The target is a phytocyanin domain-containing protein from Pteridaceae.

Target sequence: MEGGLPFLVLLLNLYVGLSAASTFKVGGDAGWALNVDMQAWADSQRFYPGDVLEFDYNKEAHDVVEVTEEGFERCTAEDAIATFRSGADRIALQTESTRYFICSVPGHCPAGMKVRIQTV

Starting binder sequence: GEEALEEMYRRMMEFYRRMQERKASGESEDEEEEERDERELLDMYKAYLKYMEMEEERRRRSHSQ

The predicted pose of the binder on its target:
């Protein structure tokens, strides 16, 4: 068997696996819902590039809209970056960033259905 | 505003109607699903009440200025 490059690729894959990306259910056991302290949930985690957010919710009741910081603060989807409605959305955290998500159903974001995700 | 409250109410009623349809179409095969639906509807109602209170306070503050 040839040593060298193929062995290094294997070691790199094992190393990545040991530092493997995590999947986070937004909101924890409750999922993406009303009456969840979403920001407390988010602030209790560390998010790194490669991690995945999972938004789990009843699609008849909610959506997921990625917004700007201003959209997050104002609870508006007017300049939505992306909109998700499947009820089981997976969103990869590709880079260091701060990203913002709201439910655009009227009243929900003002009632607390919003989250800021900081990827370090 | 009143437009957002009307939309929230409409969405609650539609959610309730669909809950009833799922029950009527046969057994909801999963008691956990029914409990989730009931909790969701209650949460929507609580959010509606919270939004009403926020709007009432906003109107009171604009009148006192």
């Amino acid at each position: 068997m040839e040593g060298g490059l193929p062995f290094l690729v294997l070691l790199l894959n094992l190393y990545v696996g040991l530092s493997a990306a995590s999947t986070f259910k937004v909101g924890g056991d409750a999922g993406w819902a009303l009456n969840v302290d979403m920001q407390a949930w988010a602030d209790s985690q560390r998010f790194y590039p490669g991690d995945v957010l999972e938004f789990d919710y009843n699609k008849e009741a909610h959506d997921v809209v990625e917004v700007t910081e201003e959209g997050f603060e104002r609870c508006t989807a007017e300049d939505a970056i992306a909109t998700f409605r499947s009820g089981a959305d997976r969103i990869a955290l590709q880079t260091e960033s701060t990203r913002y998500f709201i439910c655009s159903v009227p009243g929900h974001c003002p009632a607390g259905m919003k989250v800021r995700i900081q990827t370090v | 505003g009143e437009e957002a409250l009307e939309e929230m109410y409409r969405r609650m009623m539609e959610f309730y109607r669909r809950m009833q349809e799922r029950k009527a179409s046969g057994e909801s095969e999963d008691e956990e699903e029914e409990e989730r639906d009931e909790r969701e509807l209650l949460d929507m109602y609580k959010a509606y009440l919270k939004y009403m209170e926020m709007e009432e306070e906003r109107r009171r503050r604009s009148h006192s200025q």

Every structure and binding outcome here comes from computation, not experiment.

## Step 1: R11F and E40D

In the binder's first helix, R11 rests against target V105. In its second, E40 touches target A61 and H62, hydrogen-bonding to the latter. With both mutations, predicted binding gets much better, and this becomes the working design.

F11 reaches target A61 as well as V105, while D40 keeps the H62 bond and adds one to target N58. An aromatic ring plausibly suits that nonpolar patch, and the shorter acid may fit between its polar partners, though their contributions cannot be separated.

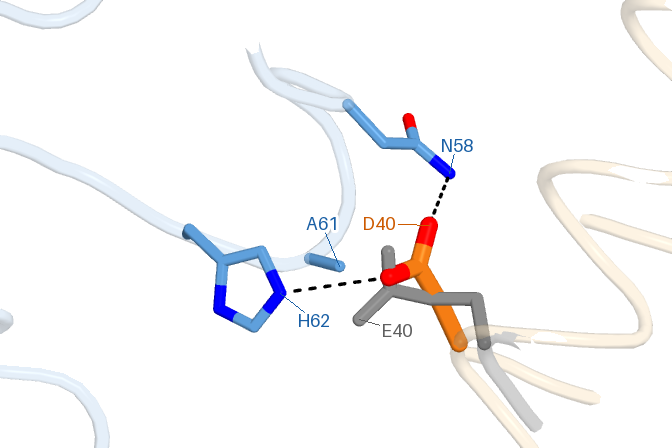
E40D beside target N58, A61 and H62, with the old side chain gray, the new one orange and target residues blue. In every panel, a dashed line is a polar contact in that particular model; some don't hold up in repeat predictions, and the text doesn't count them.

## Step 2: D37N and D43M

Binder D37 hydrogen-bonds to target N58, while D43 touches target L34 and hydrogen-bonds to N35. With these mutations, the modelled binder holds the target far less firmly.

N37 keeps its bond, but M43 retains only the L34 contact, since its side chain cannot replace the carboxylate's hydrogen bond. The binder's R18 salt bridge to target E60 and its D40 bond to target H62 also disappear, suggesting a wider disturbance.

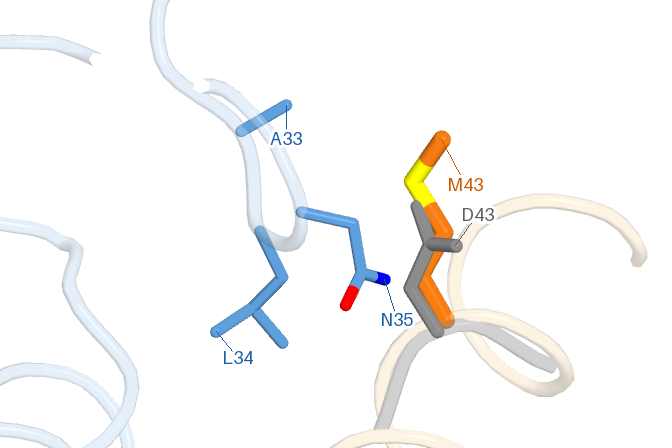
D43M beside target A33, L34 and N35.

## Step 3: E7A and M44R

Binder E7 lies against target P106, and M44 against target L34 and H108. The variant is expected to fall far short of the working design in binding.

It can no longer be placed reliably on the target. A charged arginine may be unwelcome in methionine's largely nonpolar niche, and alanine offers P106 less surface.

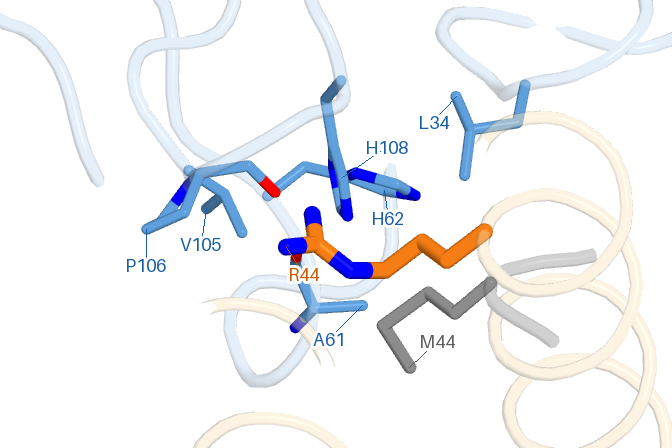
M44R, overlaid on the earlier pose, among target L34, A61, H62, V105, P106 and H108.

## Step 4: R36T and M44N

Binder R36 forms a salt bridge with target D56, hydrogen-bonds to the Y57 backbone and touches Y57 and N58. M44 meets target L34 and H108. Modelling suggests much poorer binding.

Again, no dependable binding mode emerges. Both polar replacements at 44 are consistent with a need for hydrophobic contact, but threonine also gives up arginine's charge and reach.

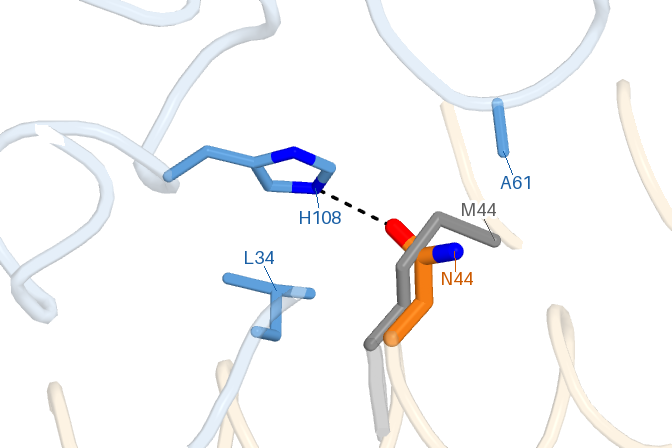
M44N near target L34, A61 and H108.

## Step 5: F15L and R18M

Binder F15 covers target E60 and A61, while R18 engages E60 through a salt bridge and a backbone hydrogen bond. According to the prediction, these mutations make the binder much worse at holding the target.

The pose becomes uncertain. Methionine cannot pair with the acid and leucine is smaller than the ring, so this loop may lose both polar and nonpolar support.

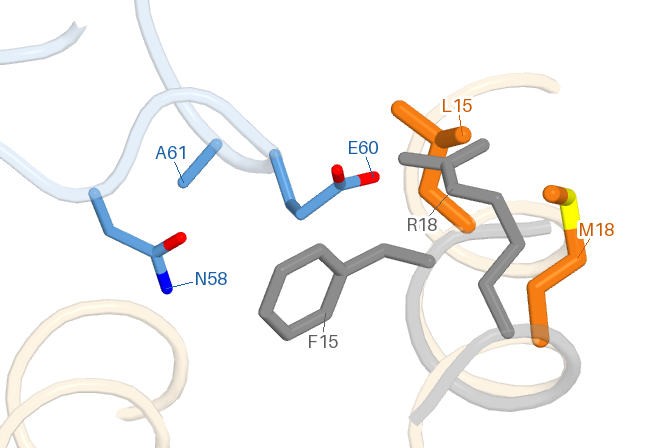
F15L and R18M, overlaid on the earlier pose, near target N58, E60 and A61.

## Step 6: F15M and D40L

Binder F15 contacts target E60 and A61, and D40 hydrogen-bonds to target N58 and H62. Once both mutations are in the sequence, predicted affinity is far lower.

The model finds no convincing arrangement for the complex. Leucine's side chain cannot make those hydrogen bonds, a likely cost, although losing the ring at 15 may also matter.

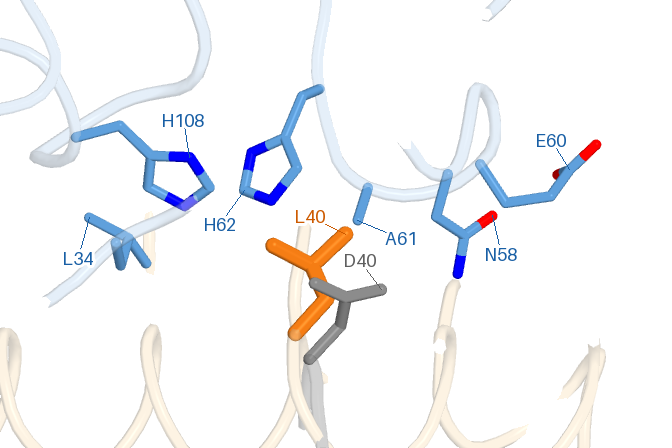
D40L, overlaid on the earlier pose, near target N58, A61 and H62.

## Step 7: F11H and R22K

Binder F11 sits against target A61 and V105, and R22 both touches target E60 and forms a salt bridge with it. For this pair, computed binding gets much worse.

H11 keeps only V105. K22 preserves the salt bridge, but binder D40 loses its bond to target H62. The smaller, more polar histidine may cover the nonpolar patch poorly.

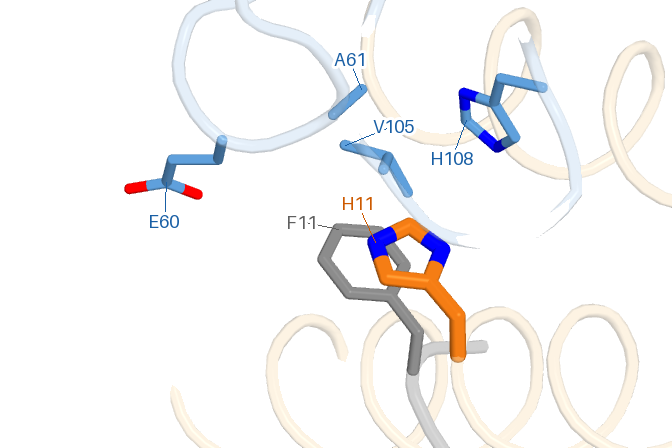
F11H near target E60, A61, V105 and H108.

## Step 8: M8L and F11M

Binder M8 touches target P106 and G107, next to where F11 meets A61 and V105. With these mutations, the binder's predicted hold is much weaker.

Its position on the target is no longer well defined. Both replacements are hydrophobic, so shape probably matters too, whether methionine's reach at 8 or the flat ring at 11.

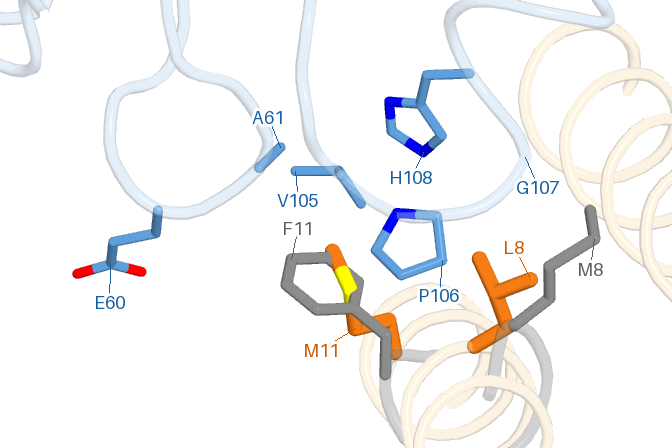
F11M and M8L near target A61, V105, P106 and G107.

## Step 9: A4M and K50Q

Neither A4 nor K50 makes consistent contact with the target in the working design. This variant is expected to surpass it in binding, and becomes the new working design.

M4 reaches target P106, while Q50 only grazes target N35. Extra hydrophobic contact with the proline ring is the likelier explanation, though neither mutation is tested alone.

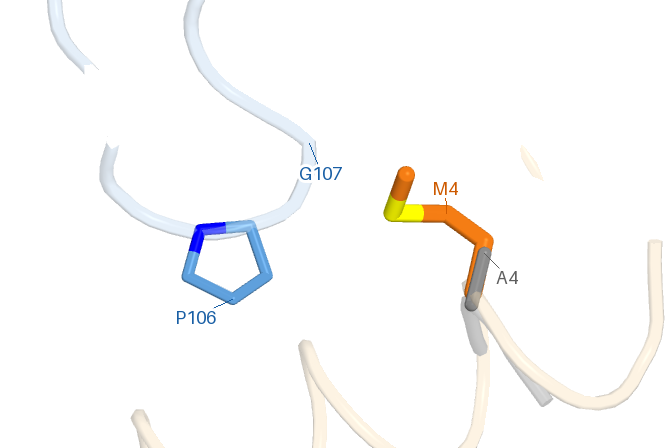
A4M beside target P106 and G107.

## Step 10: R36Q and M52R

Binder R36 now touches only target N58, and M52 has no lasting target contact. The calculation suggests essentially unchanged binding, so the working design stays.

Q36 maintains the N58 contact and R52 gains none. The charge at 36 appears dispensable in this setting.

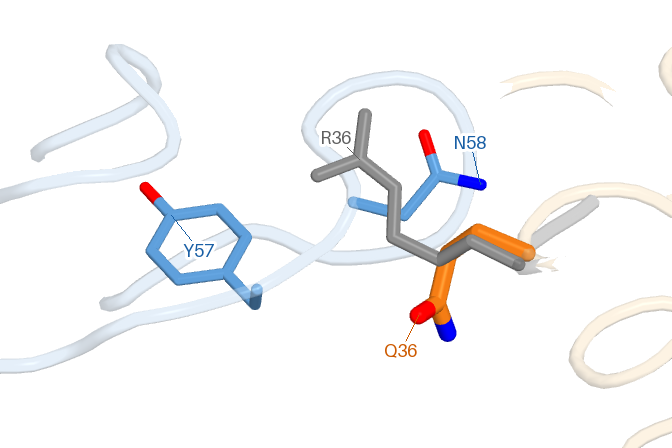
R36Q beside target Y57 and N58.

## Step 11: R22K and S64N

Binder R22 pairs with target E60, while S64, near the C-terminus, does not engage the target. According to the prediction, the mutations leave the binder about as good at holding it.

K22 keeps the salt bridge, which probably explains the tolerance. However, its other contact with E60 fades, binder D37 comes near that like-charged residue, and the bond from binder D40 to target H62 is lost.

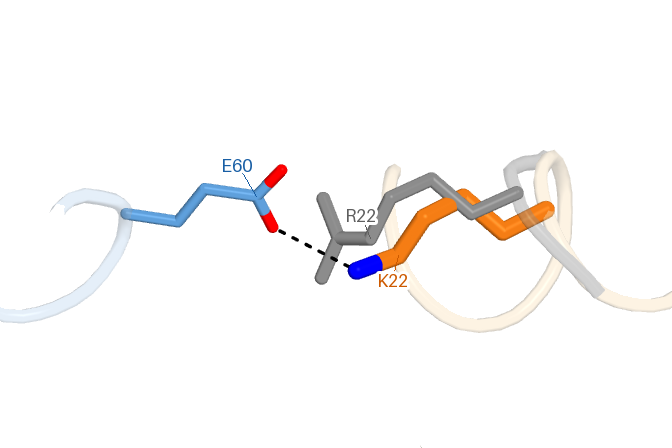
R22K beside target E60.

## Step 12: R22K and R36Q

Binder R22 meets target E60, and R36 meets target N58. Once both are replaced, affinity is predicted to be lower.

K22 and Q36 keep those partners, with the same shifts at binder D37 and D40 as in step 11. Each mutation was tolerated in another pairing, so small costs may add up, but the contacts do not explain the difference.

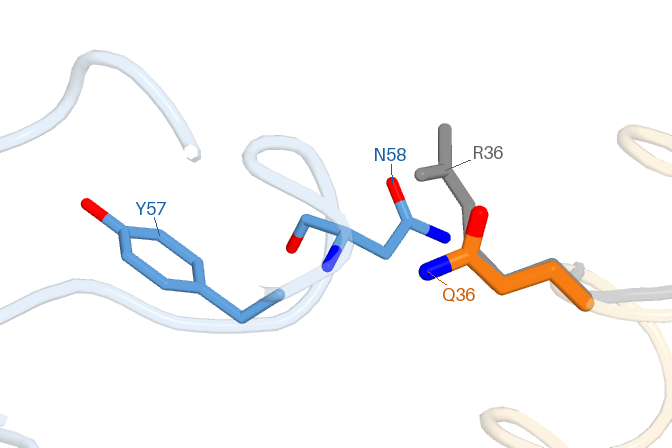
R36Q near target Y57 and N58.

## Step 13: E7D and F15L

Binder E7 touches target P106, and F15 spans target E60 and A61. When these side chains shrink, modelled binding gets worse.

D7 still reaches P106, but L15 loses A61, and binder R22 loses its salt bridge to E60. As in steps 5 and 6, the ring at 15 may be needed to seat this loop.

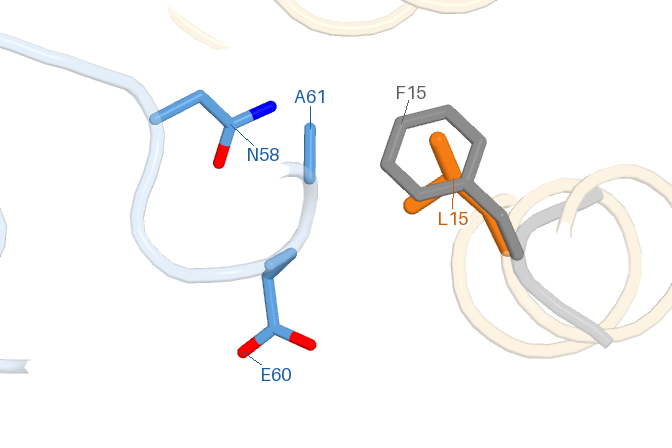
F15L near target N58, E60 and A61.

## Step 14: E21A and R22K

Binder E21 has no regular partner on the target, whereas R22 pairs with target E60. With these mutations, the modelled binder holds on about as firmly.

A21 makes no lasting contact, and K22 behaves as in step 11, apparently supplying the charge that E60 needs.

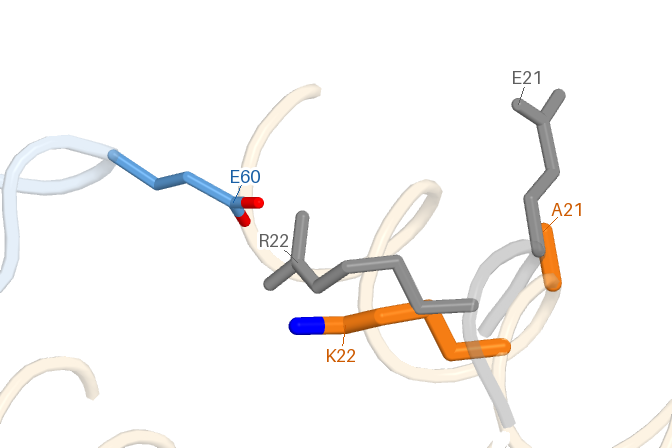
R22K and E21A near target E60.

## Step 15: R22K and M52R

Binder R22 forms its salt bridge with target E60, and M52 lies outside the interface. The variant is expected to roughly equal the working design in binding.

The bridge survives and R52 stays uninvolved. Binder E33 and D37 approach the like-charged E60, and the bond to target H62 drops out, at little apparent cost.

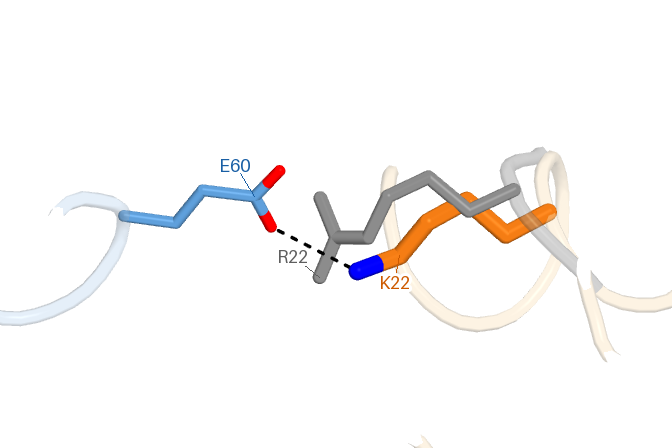
R22K next to target E60.

## Step 16: E21A and R58E

Binder E21 and R58 both lack persistent target contacts. Modelling suggests about the same binding.

Neither replacement engages the target, which likely explains why even a charge reversal matters little.

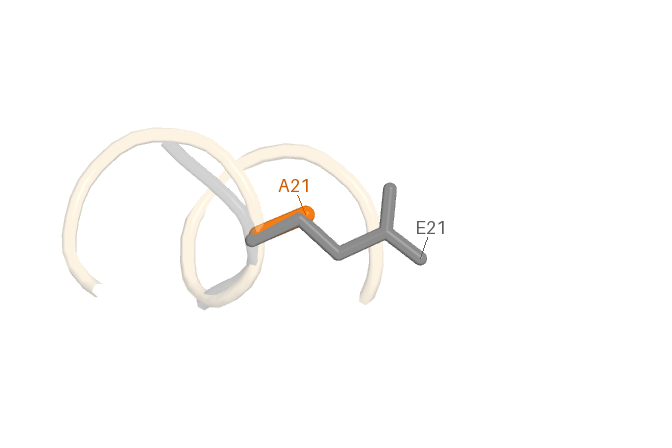
E21A, with no target residue close enough to be drawn.

## Step 17: R36Q and D43H

Binder R36 touches target N58, while D43 touches target L34 and hydrogen-bonds to N35. According to the prediction, this pair makes the binder far worse at holding the target.

Q36 keeps its contact, and H43 lies against L34 and N35 without the hydrogen bond. Since R36Q was tolerated in step 10, D43H is the stronger suspect, echoing the loss of that bond in step 2.

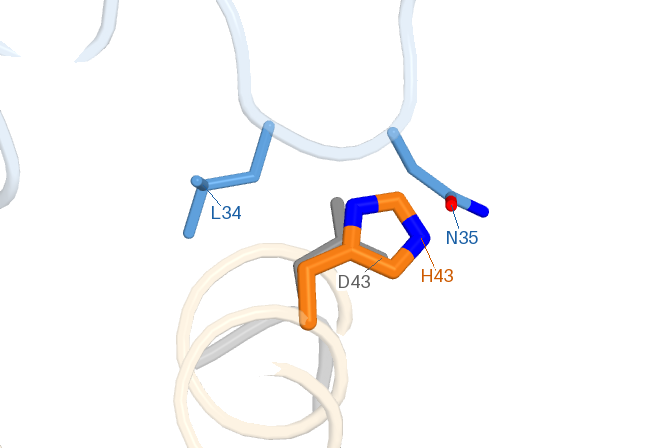
D43H beside target L34 and N35.

## The final design

The best design comes from step 9 and carries A4M, R11F, E40D and K50Q. It has a confidently modelled interface and is predicted to bind far better than the starting binder.

Final sequence: GEEMLEEMYRFMMEFYRRMQERKASGESEDEEEEERDERDLLDMYKAYLQYMEMEEERRRRSHSQ

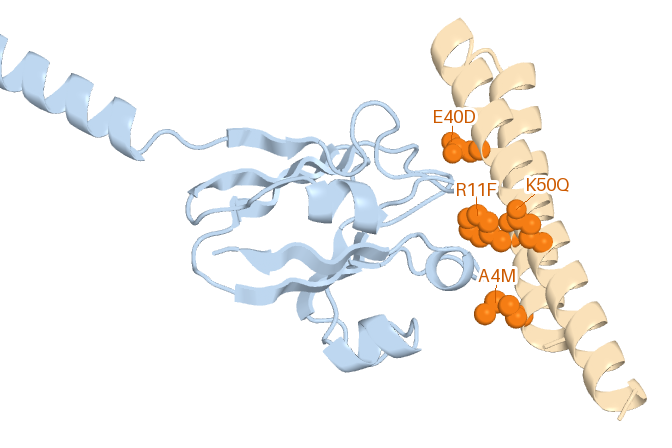
The final complex, with the target pale blue, the binder pale orange and side chains that differ from the start shown as orange spheres.

## What this target wants

Mutations came in pairs, so preferences at single positions are inferences. The predictions favor hydrophobic cover of the target's loops: binder F11 over target A61 and V105, F15 over E60 and A61, M4 and M8 at P106, and M44 near H108. Binder E7 also contacts P106.

Around that patch, they favor positive charges at binder 18 and 22 facing target E60, and aspartates at 37, 40 and 43 hydrogen-bonding to target N58, H62 and N35. Lysine at 22 or glutamine at 36 can be tolerated, but together they reduce predicted binding. Binder positions 21, 52, 58 and 64 appear permissive.

The changes to avoid are replacing either phenylalanine with a smaller side chain, putting a polar or charged residue at 44, and giving up the hydrogen-bonding aspartates at 40 and 43.